The target was a Tox-REase-5 domain-containing protein from Pseudomonadota.

Target sequence: MKEYRRGMSLLALDYQSAITGLEWREEEGNKKSRIMPEWEYFQGPGNPPVTFDGWLPKLCLFLEAKARYDFLFKKGTGKPELNKWAESSEKSLIDQARRQNKVCDSNQPAKCCWVWMTPKGYRYFQNELMDNFPHLLCIYVPLLD

Starting minibinder sequence: MSKEERRERRKRYLAVIAKSLANILRSVSSSSSSVSSKVKKVAKTAKTAAENGADITEDTVQSLLAALIIILEERRR

All structures and mutation effects described here were computed, and none was measured in an experiment.

The first design gave the binder Leu21Asp, Leu65Val, Glu73Thr and Arg76Asn, and predicted affinity fell sharply. Binder Leu65 had rested against target Leu59 and Leu61, Glu73 had formed a salt bridge with target Lys111, and Arg76 had hydrogen-bonded to the target backbone at Met130, Phe133, Pro134 and Leu136. Shorter side chains may have fallen short of these partners, but no reliable binding mode emerged to show it.

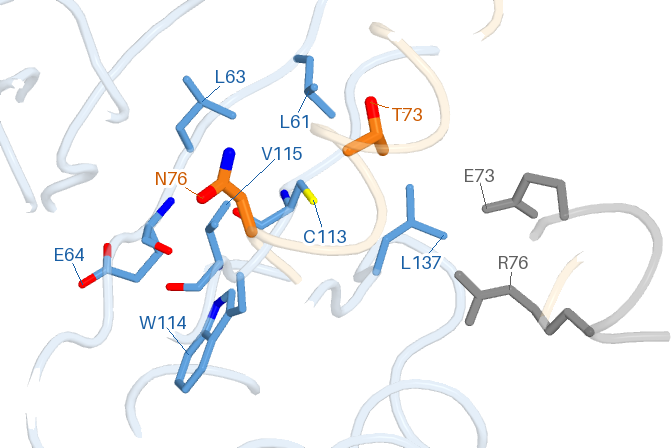
Arg76Asn and Glu73Thr are overlaid on the earlier pose, with old side chains gray, new ones orange and target residues, including Leu61 and Leu137, blue. Each close-up shows one of several predicted models, with close polar atoms joined by dashes; the discussion ignores those that don't recur across predictions.

Arg6Tyr, Arg10Leu, Ile17Phe and Asp59Asn were expected to reduce affinity greatly. Leucine could not reproduce binder Arg10's hydrogen bond to the backbone of target Ala18, and asparagine lacked the charge that had paired Asp59 with target Lys58. The new contacts were too uncertain to interpret.

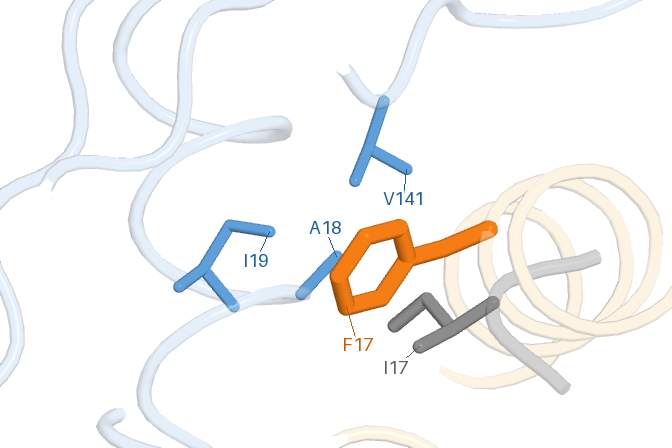
Ile17Phe is shown with target Ala18, Ile19 and Val141.

With Leu65Val, Ala66Met, Leu72Met and Glu73Met, predicted affinity decreased steeply. All lay in the binder's third helix, which had faced target Leu59, Leu61 and Leu137. Every replacement was nonpolar, yet the binder could not be placed reliably, suggesting that hydrophobicity alone was not enough for this patch.

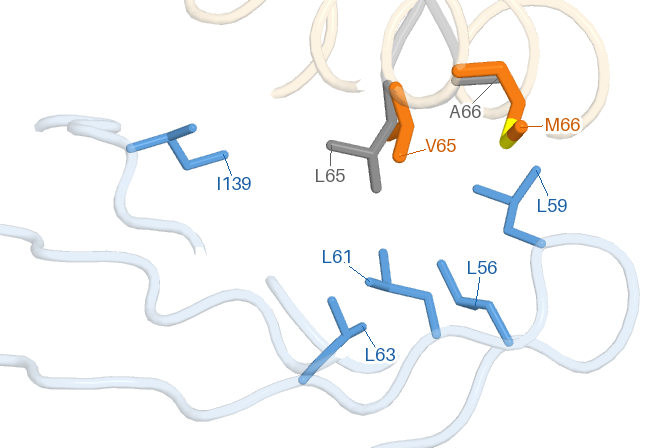
Leu65Val and Ala66Met appear with target Leu56, Leu59, Leu61 and Leu63.

Combining Arg9Glu, Ser20Tyr, Asp59Ser and Leu72Lys brought a large fall in predicted affinity and left the complex poorly defined. Binder Arg9 had formed salt bridges with target Asp14 and Glu23, which glutamate would probably repel. Lysine also put a charge where Leu72 had met the nonpolar target Leu137.

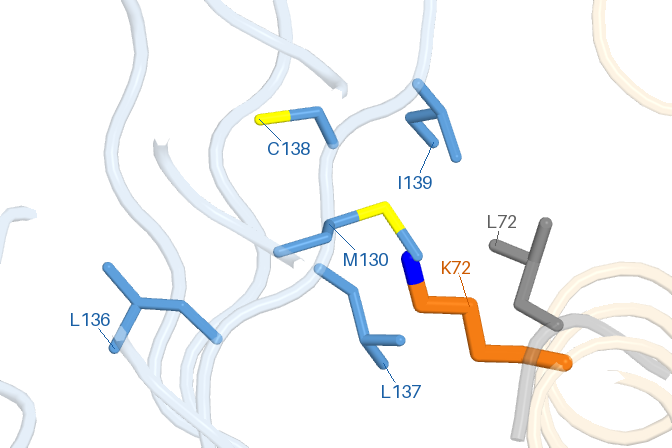
Leu72Lys is drawn with target Met130, Leu137 and Ile139.

Lys3Glu, Val39Asp, Gln62Leu and Glu73Met decreased predicted affinity. Binder positions 3 and 39 stayed off the interface, and Leu62 kept glutamine's contact with target Leu56. Met73 traded the salt bridge to target Lys111 for contact with Leu137. The binder also shifted and its Arg10 lost the bond to target Ala18, which may have contributed.

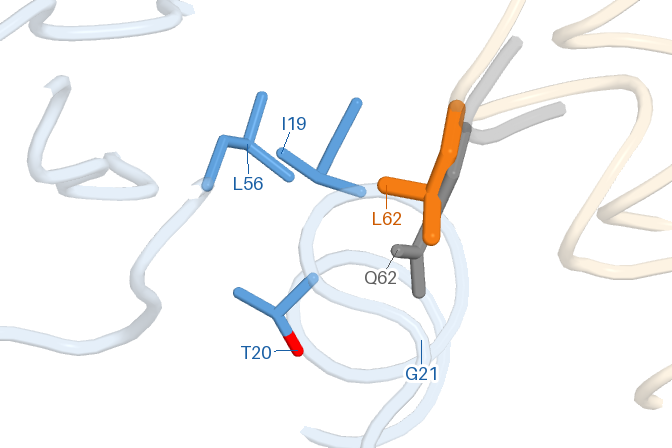
Gln62Leu appears with target Ile19, Thr20, Gly21 and Leu56.

For Arg9His, Ile24Lys, Leu68Ala and Arg76Lys, predicted affinity fell. In a shifted pose, binder Lys24 gained hydrogen bonds to target Tyr122, Gln126 and the Cys138 backbone, but losses apparently outweighed them. His9 lacked arginine's salt bridges, Ala68 no longer reached target Ile139, and Lys76 gave up the backbone bonds while sitting near the like-charged target Lys111.

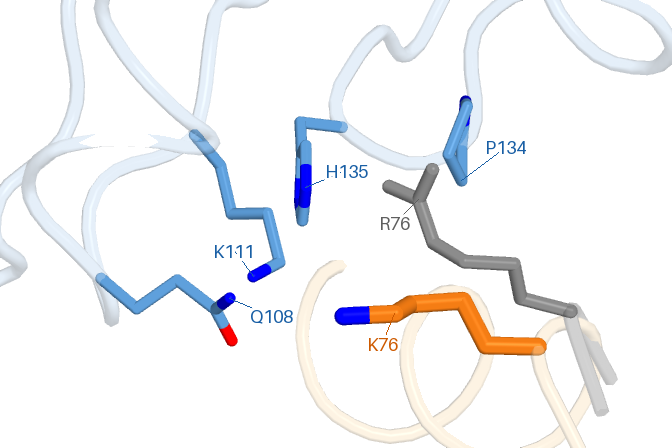
Arg76Lys is shown with target Lys111, Pro134 and His135.

A design carrying Asp59Ala, Gln62Arg, Leu68Ile and Arg76Asp was expected to reduce affinity severely, and it had no dependable pose. Removing binder Asp59 and adding arginine nearby may have turned attraction to target Lys58 into repulsion. An aspartate side chain also could not donate the hydrogen bonds that binder Arg76 had made.

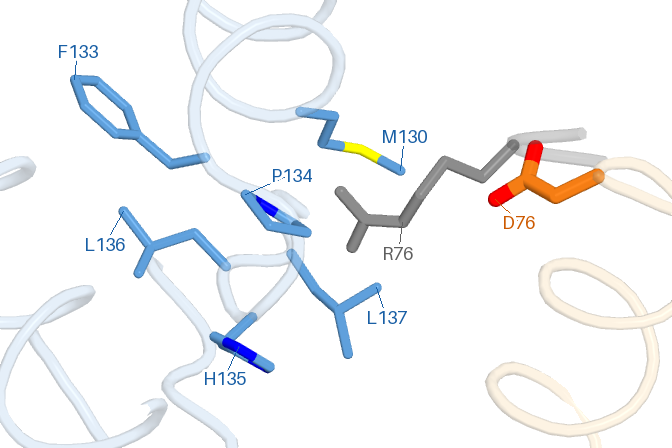
Arg76Asp is drawn with target Met130, Phe133, Pro134 and Leu136.

Ser20Ile, Ala66Glu, Glu73Leu and Arg76Glu lowered predicted affinity sharply. Glutamate introduced a charge where binder Ala66 had grazed target Leu59, and it replaced a hydrogen-bond donor at binder position 76. Either could have hurt, though the modelled complex was too uncertain to say.

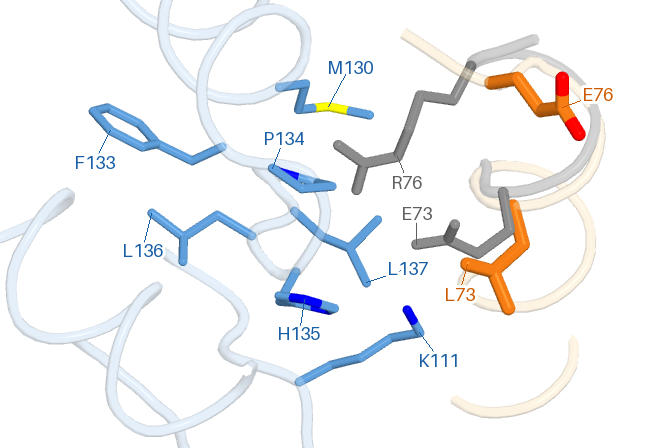
Arg76Glu and Glu73Leu appear with target Lys111, Pro134 and Leu137.

With Arg10Ala, Tyr13Lys, Gln62Met and Leu68Pro, predicted affinity fell far below that of the parent sequence, and no clear binding mode remained. The binder lost the Tyr13 ring that had lain against target Ala18 and Leu144, along with Arg10's hydrogen-bonding group. Proline may also have distorted its third helix.

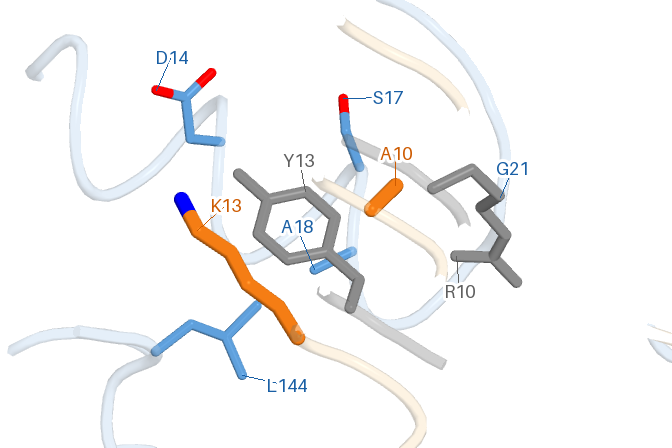
Tyr13Lys and Arg10Ala are shown with target Asp14, Ala18 and Leu144.

Arg10Tyr, Lys44Glu, Gln62Leu and Leu72Ala produced a large decrease in predicted affinity. Binder Lys44 had been away from the interface, so likelier causes were losing Arg10 and trimming Leu72, which had touched target Leu137. The new side chains could not be located with confidence.

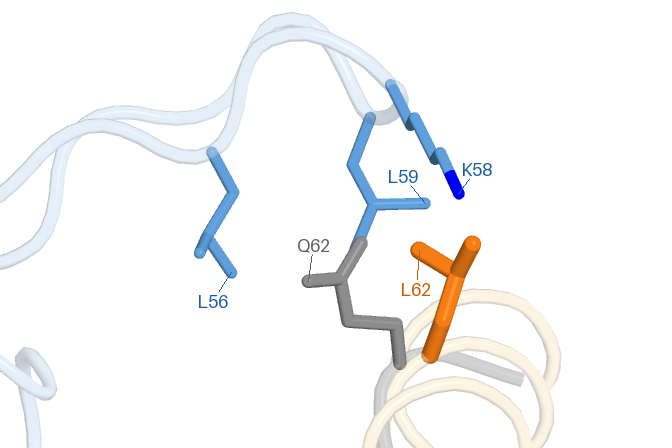
Gln62Leu is drawn with target Leu56, Lys58 and Leu59.

Together, Arg9Tyr, Leu21Asn, Leu72Ile and Glu73Lys were expected to reduce affinity greatly. Tyrosine could not replace binder Arg9's salt bridges, and Lys73 would plausibly repel target Lys111. Again, the prediction did not settle on a trustworthy arrangement.

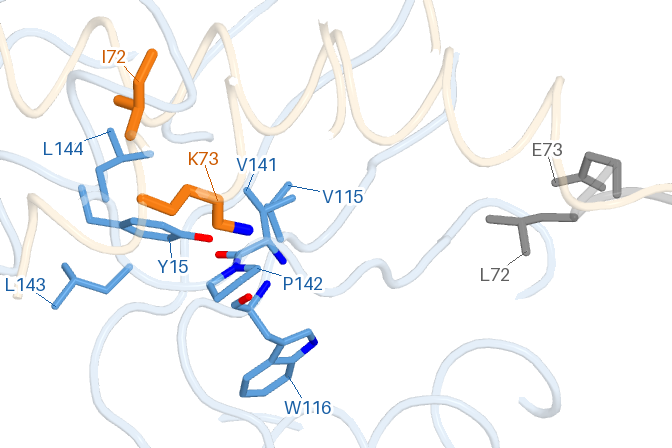
Leu72Ile and Glu73Lys are overlaid on the earlier pose, with target Tyr15, Trp116 and Val141 among the residues drawn.

Arg6Leu, Ser27Ala, Gln62Leu and Arg76Met lowered predicted affinity. Binder Leu62 reached target Leu59 as well as Leu56, and position 27 remained out of contact. However, Leu6 only grazed target Glu23, Met76 touched target Pro134 without arginine's hydrogen bonds, and binder Leu68 left target Ile139. These losses seemed to outweigh new packing along the binder's first helix.

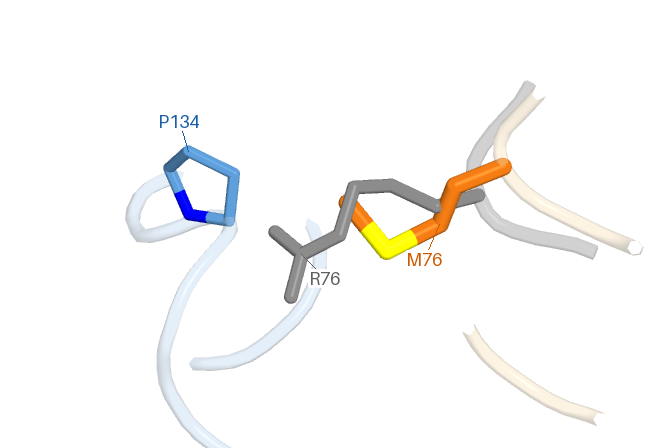
Arg76Met appears with target Pro134.

With Arg7Glu, Val16Gln, Ile17Val and Thr57Ser, predicted affinity rose, and this design replaced the starting binder as the parent sequence. Binder Val16 had touched only target Leu144, whereas Gln16 lay along Leu143 to Asp145 and hydrogen-bonded to Asp145. Binder Ile17 had made only glancing contacts, but the smaller Val17 nestled against target Tyr15, Ala18 and Ile19.

These two mutations were the likeliest contributors, since binder Ser57 made no lasting contact and Glu7 sat near the like-charged target Glu23. The whole binder also shifted, bringing its Met1 and Arg6 onto target Trp24.

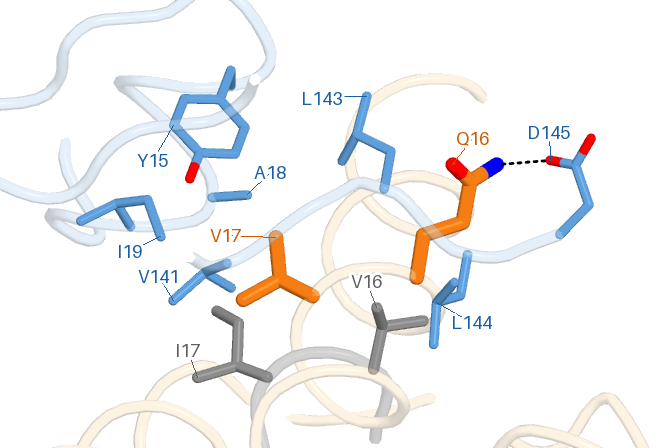
Ile17Val and Val16Gln are shown with target Tyr15, Ala18, Ile19 and Leu143 to Asp145.

Adding Gln16Glu, Ser20Arg, Val61Leu and Glu73Tyr decreased predicted affinity steeply and left the binder's placement unresolved. Glu16 would probably be repelled by target Asp145. Arginine may also have been too bulky where binder Ser20 had fitted against target Val141, Pro142 and Leu144 and bonded to the Pro142 backbone.

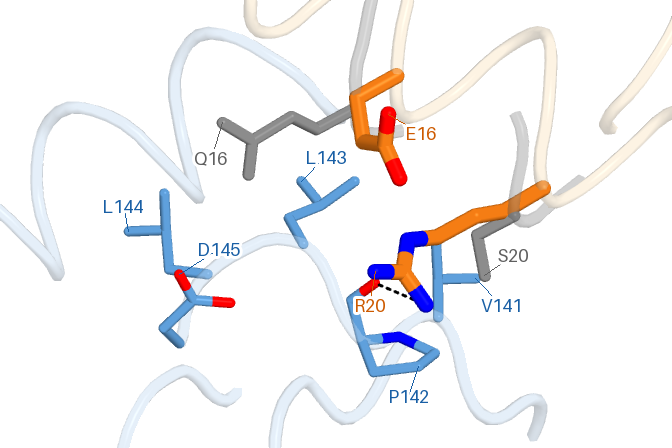
Ser20Arg and Gln16Glu are drawn with target Val141 to Asp145.

Arg6Leu, Arg10Phe, Glu73Ile and Arg76Ala were expected to reduce affinity severely. The binder moved, and none of the four positions kept a stable contact. In the parent sequence, Arg10 had hydrogen-bonded to target Ser17 and Gly21 and formed a salt bridge with Glu23. Phenylalanine could do neither, making it a plausible cause.

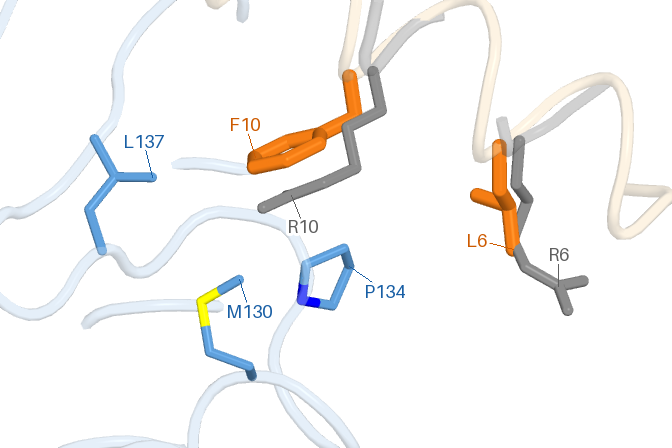
Arg10Phe and Arg6Leu are shown with the old binder overlaid on the new pose, along with target Met130, Pro134 and Leu137.

Leu14Arg, Gln16Met, Ala66Ser and Arg76Ala left predicted affinity about the same, so the parent sequence was kept. Binder Arg14 had a looser contact with target Ala18 than leucine had, while Ser66 still touched target Leu59. Met16 stayed along target Leu143 to Asp145, with a hydrogen bond between its backbone and that of Leu144. Ala76 lost all of arginine's contacts, so either those mattered less than they appeared to or gains elsewhere compensated.

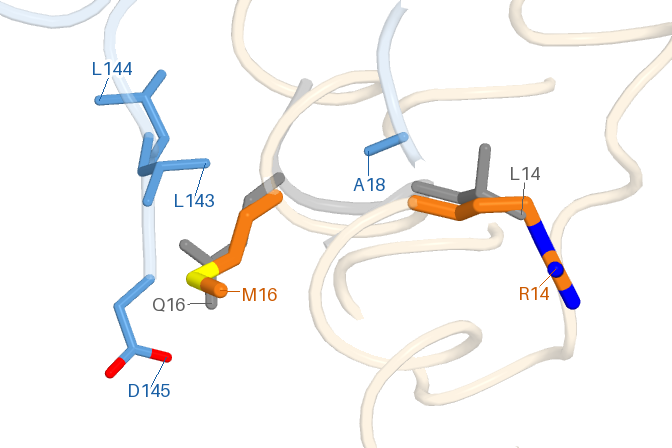
Gln16Met and Leu14Arg appear with target Ala18 and Leu143 to Asp145.

Arg6Leu, Gln62Leu, Ala66Ser and Glu73Leu increased predicted affinity, and all four entered the parent sequence. Binder Leu6, Leu62 and Leu73 kept their predecessors' contacts with target Trp24, Leu56 and Leu137, respectively. Position 73 lost contact with target Lys111, and Ser66 only brushed target Leu56 and Leu59. No new contact explained the gain, but leucine may have suited these nonpolar partners better. Each mutation had appeared in an earlier design that brought no improvement, so context seemed to matter.

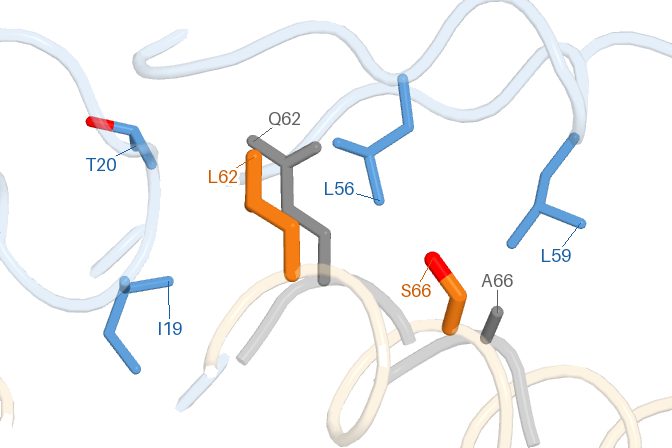
Gln62Leu and Ala66Ser are drawn with target Ile19, Thr20, Leu56 and Leu59.

With Met1Leu, Tyr13Lys, Ser20Thr and Ser66Ala, predicted affinity fell sharply. Binder Tyr13 had contacted target Leu11, Asp14 and Leu143, whereas lysine kept only Asp14. Binder Leu1 also lacked Met1's backbone hydrogen bond to target Glu26. Because Thr20 preserved the bond to target Pro142 and Ala66 rested on target Leu59, the missing aromatic ring was a leading suspect.

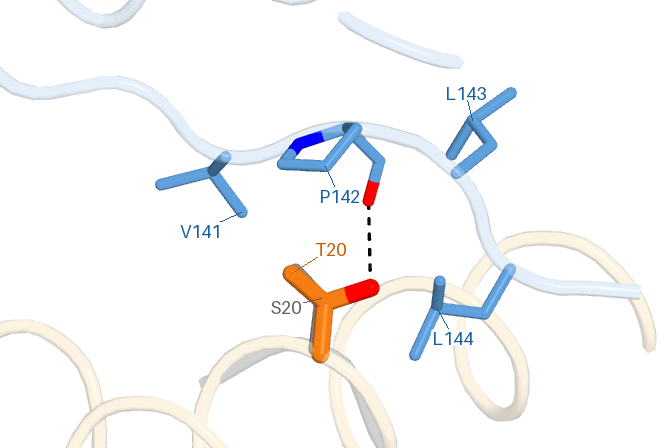
Ser20Thr is shown with target Val141 to Leu144.

The best design combined Arg6Leu, Arg7Glu, Val16Gln, Ile17Val, Thr57Ser, Gln62Leu, Ala66Ser and Glu73Leu. Its interface was modelled with confidence, and its predicted affinity was far above that of the starting binder.

Best sequence: MSKEELEERRKRYLAQVAKSLANILRSVSSSSSSVSSKVKKVAKTAKTAAENGADISEDTVLSLLSALIIILLERRR

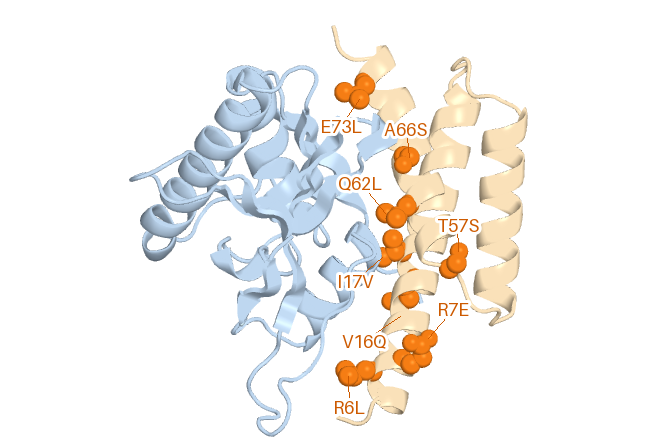
The whole final complex has the target in pale blue, the binder in pale orange and the side chains that differ from the start as orange spheres.

Because mutations always came in groups, the preferences at individual positions remained inferences. On the binder's first helix, the predictions favored arginines at 9 and 10 to pair with target Asp14 and Glu23, and tyrosine at 13 to cover target Leu11 and Leu143. They also favored a long, uncharged side chain at 16 along the target's C-terminal tail, a compact valine at 17 against target Tyr15, Ala18 and Ile19, and a small hydrogen-bond donor at 20 for the backbone of target Pro142.

On the third helix, they favored leucines at 62, 65 and 73 and isoleucines at 69 and 70, covering target Leu56, Leu59, Leu61, Leu63 and Leu137. Just beyond it, binder Arg76 bonded to the target backbone around Pro134, although one design lost it at no net cost. The changes to avoid, seen only in designs with lower predicted affinity, included replacing binder Arg9, Arg10, Tyr13 or Asp59, altering its leucines at 65, 68 or 72, and placing a negative charge at 16 or a bulky side chain at 20.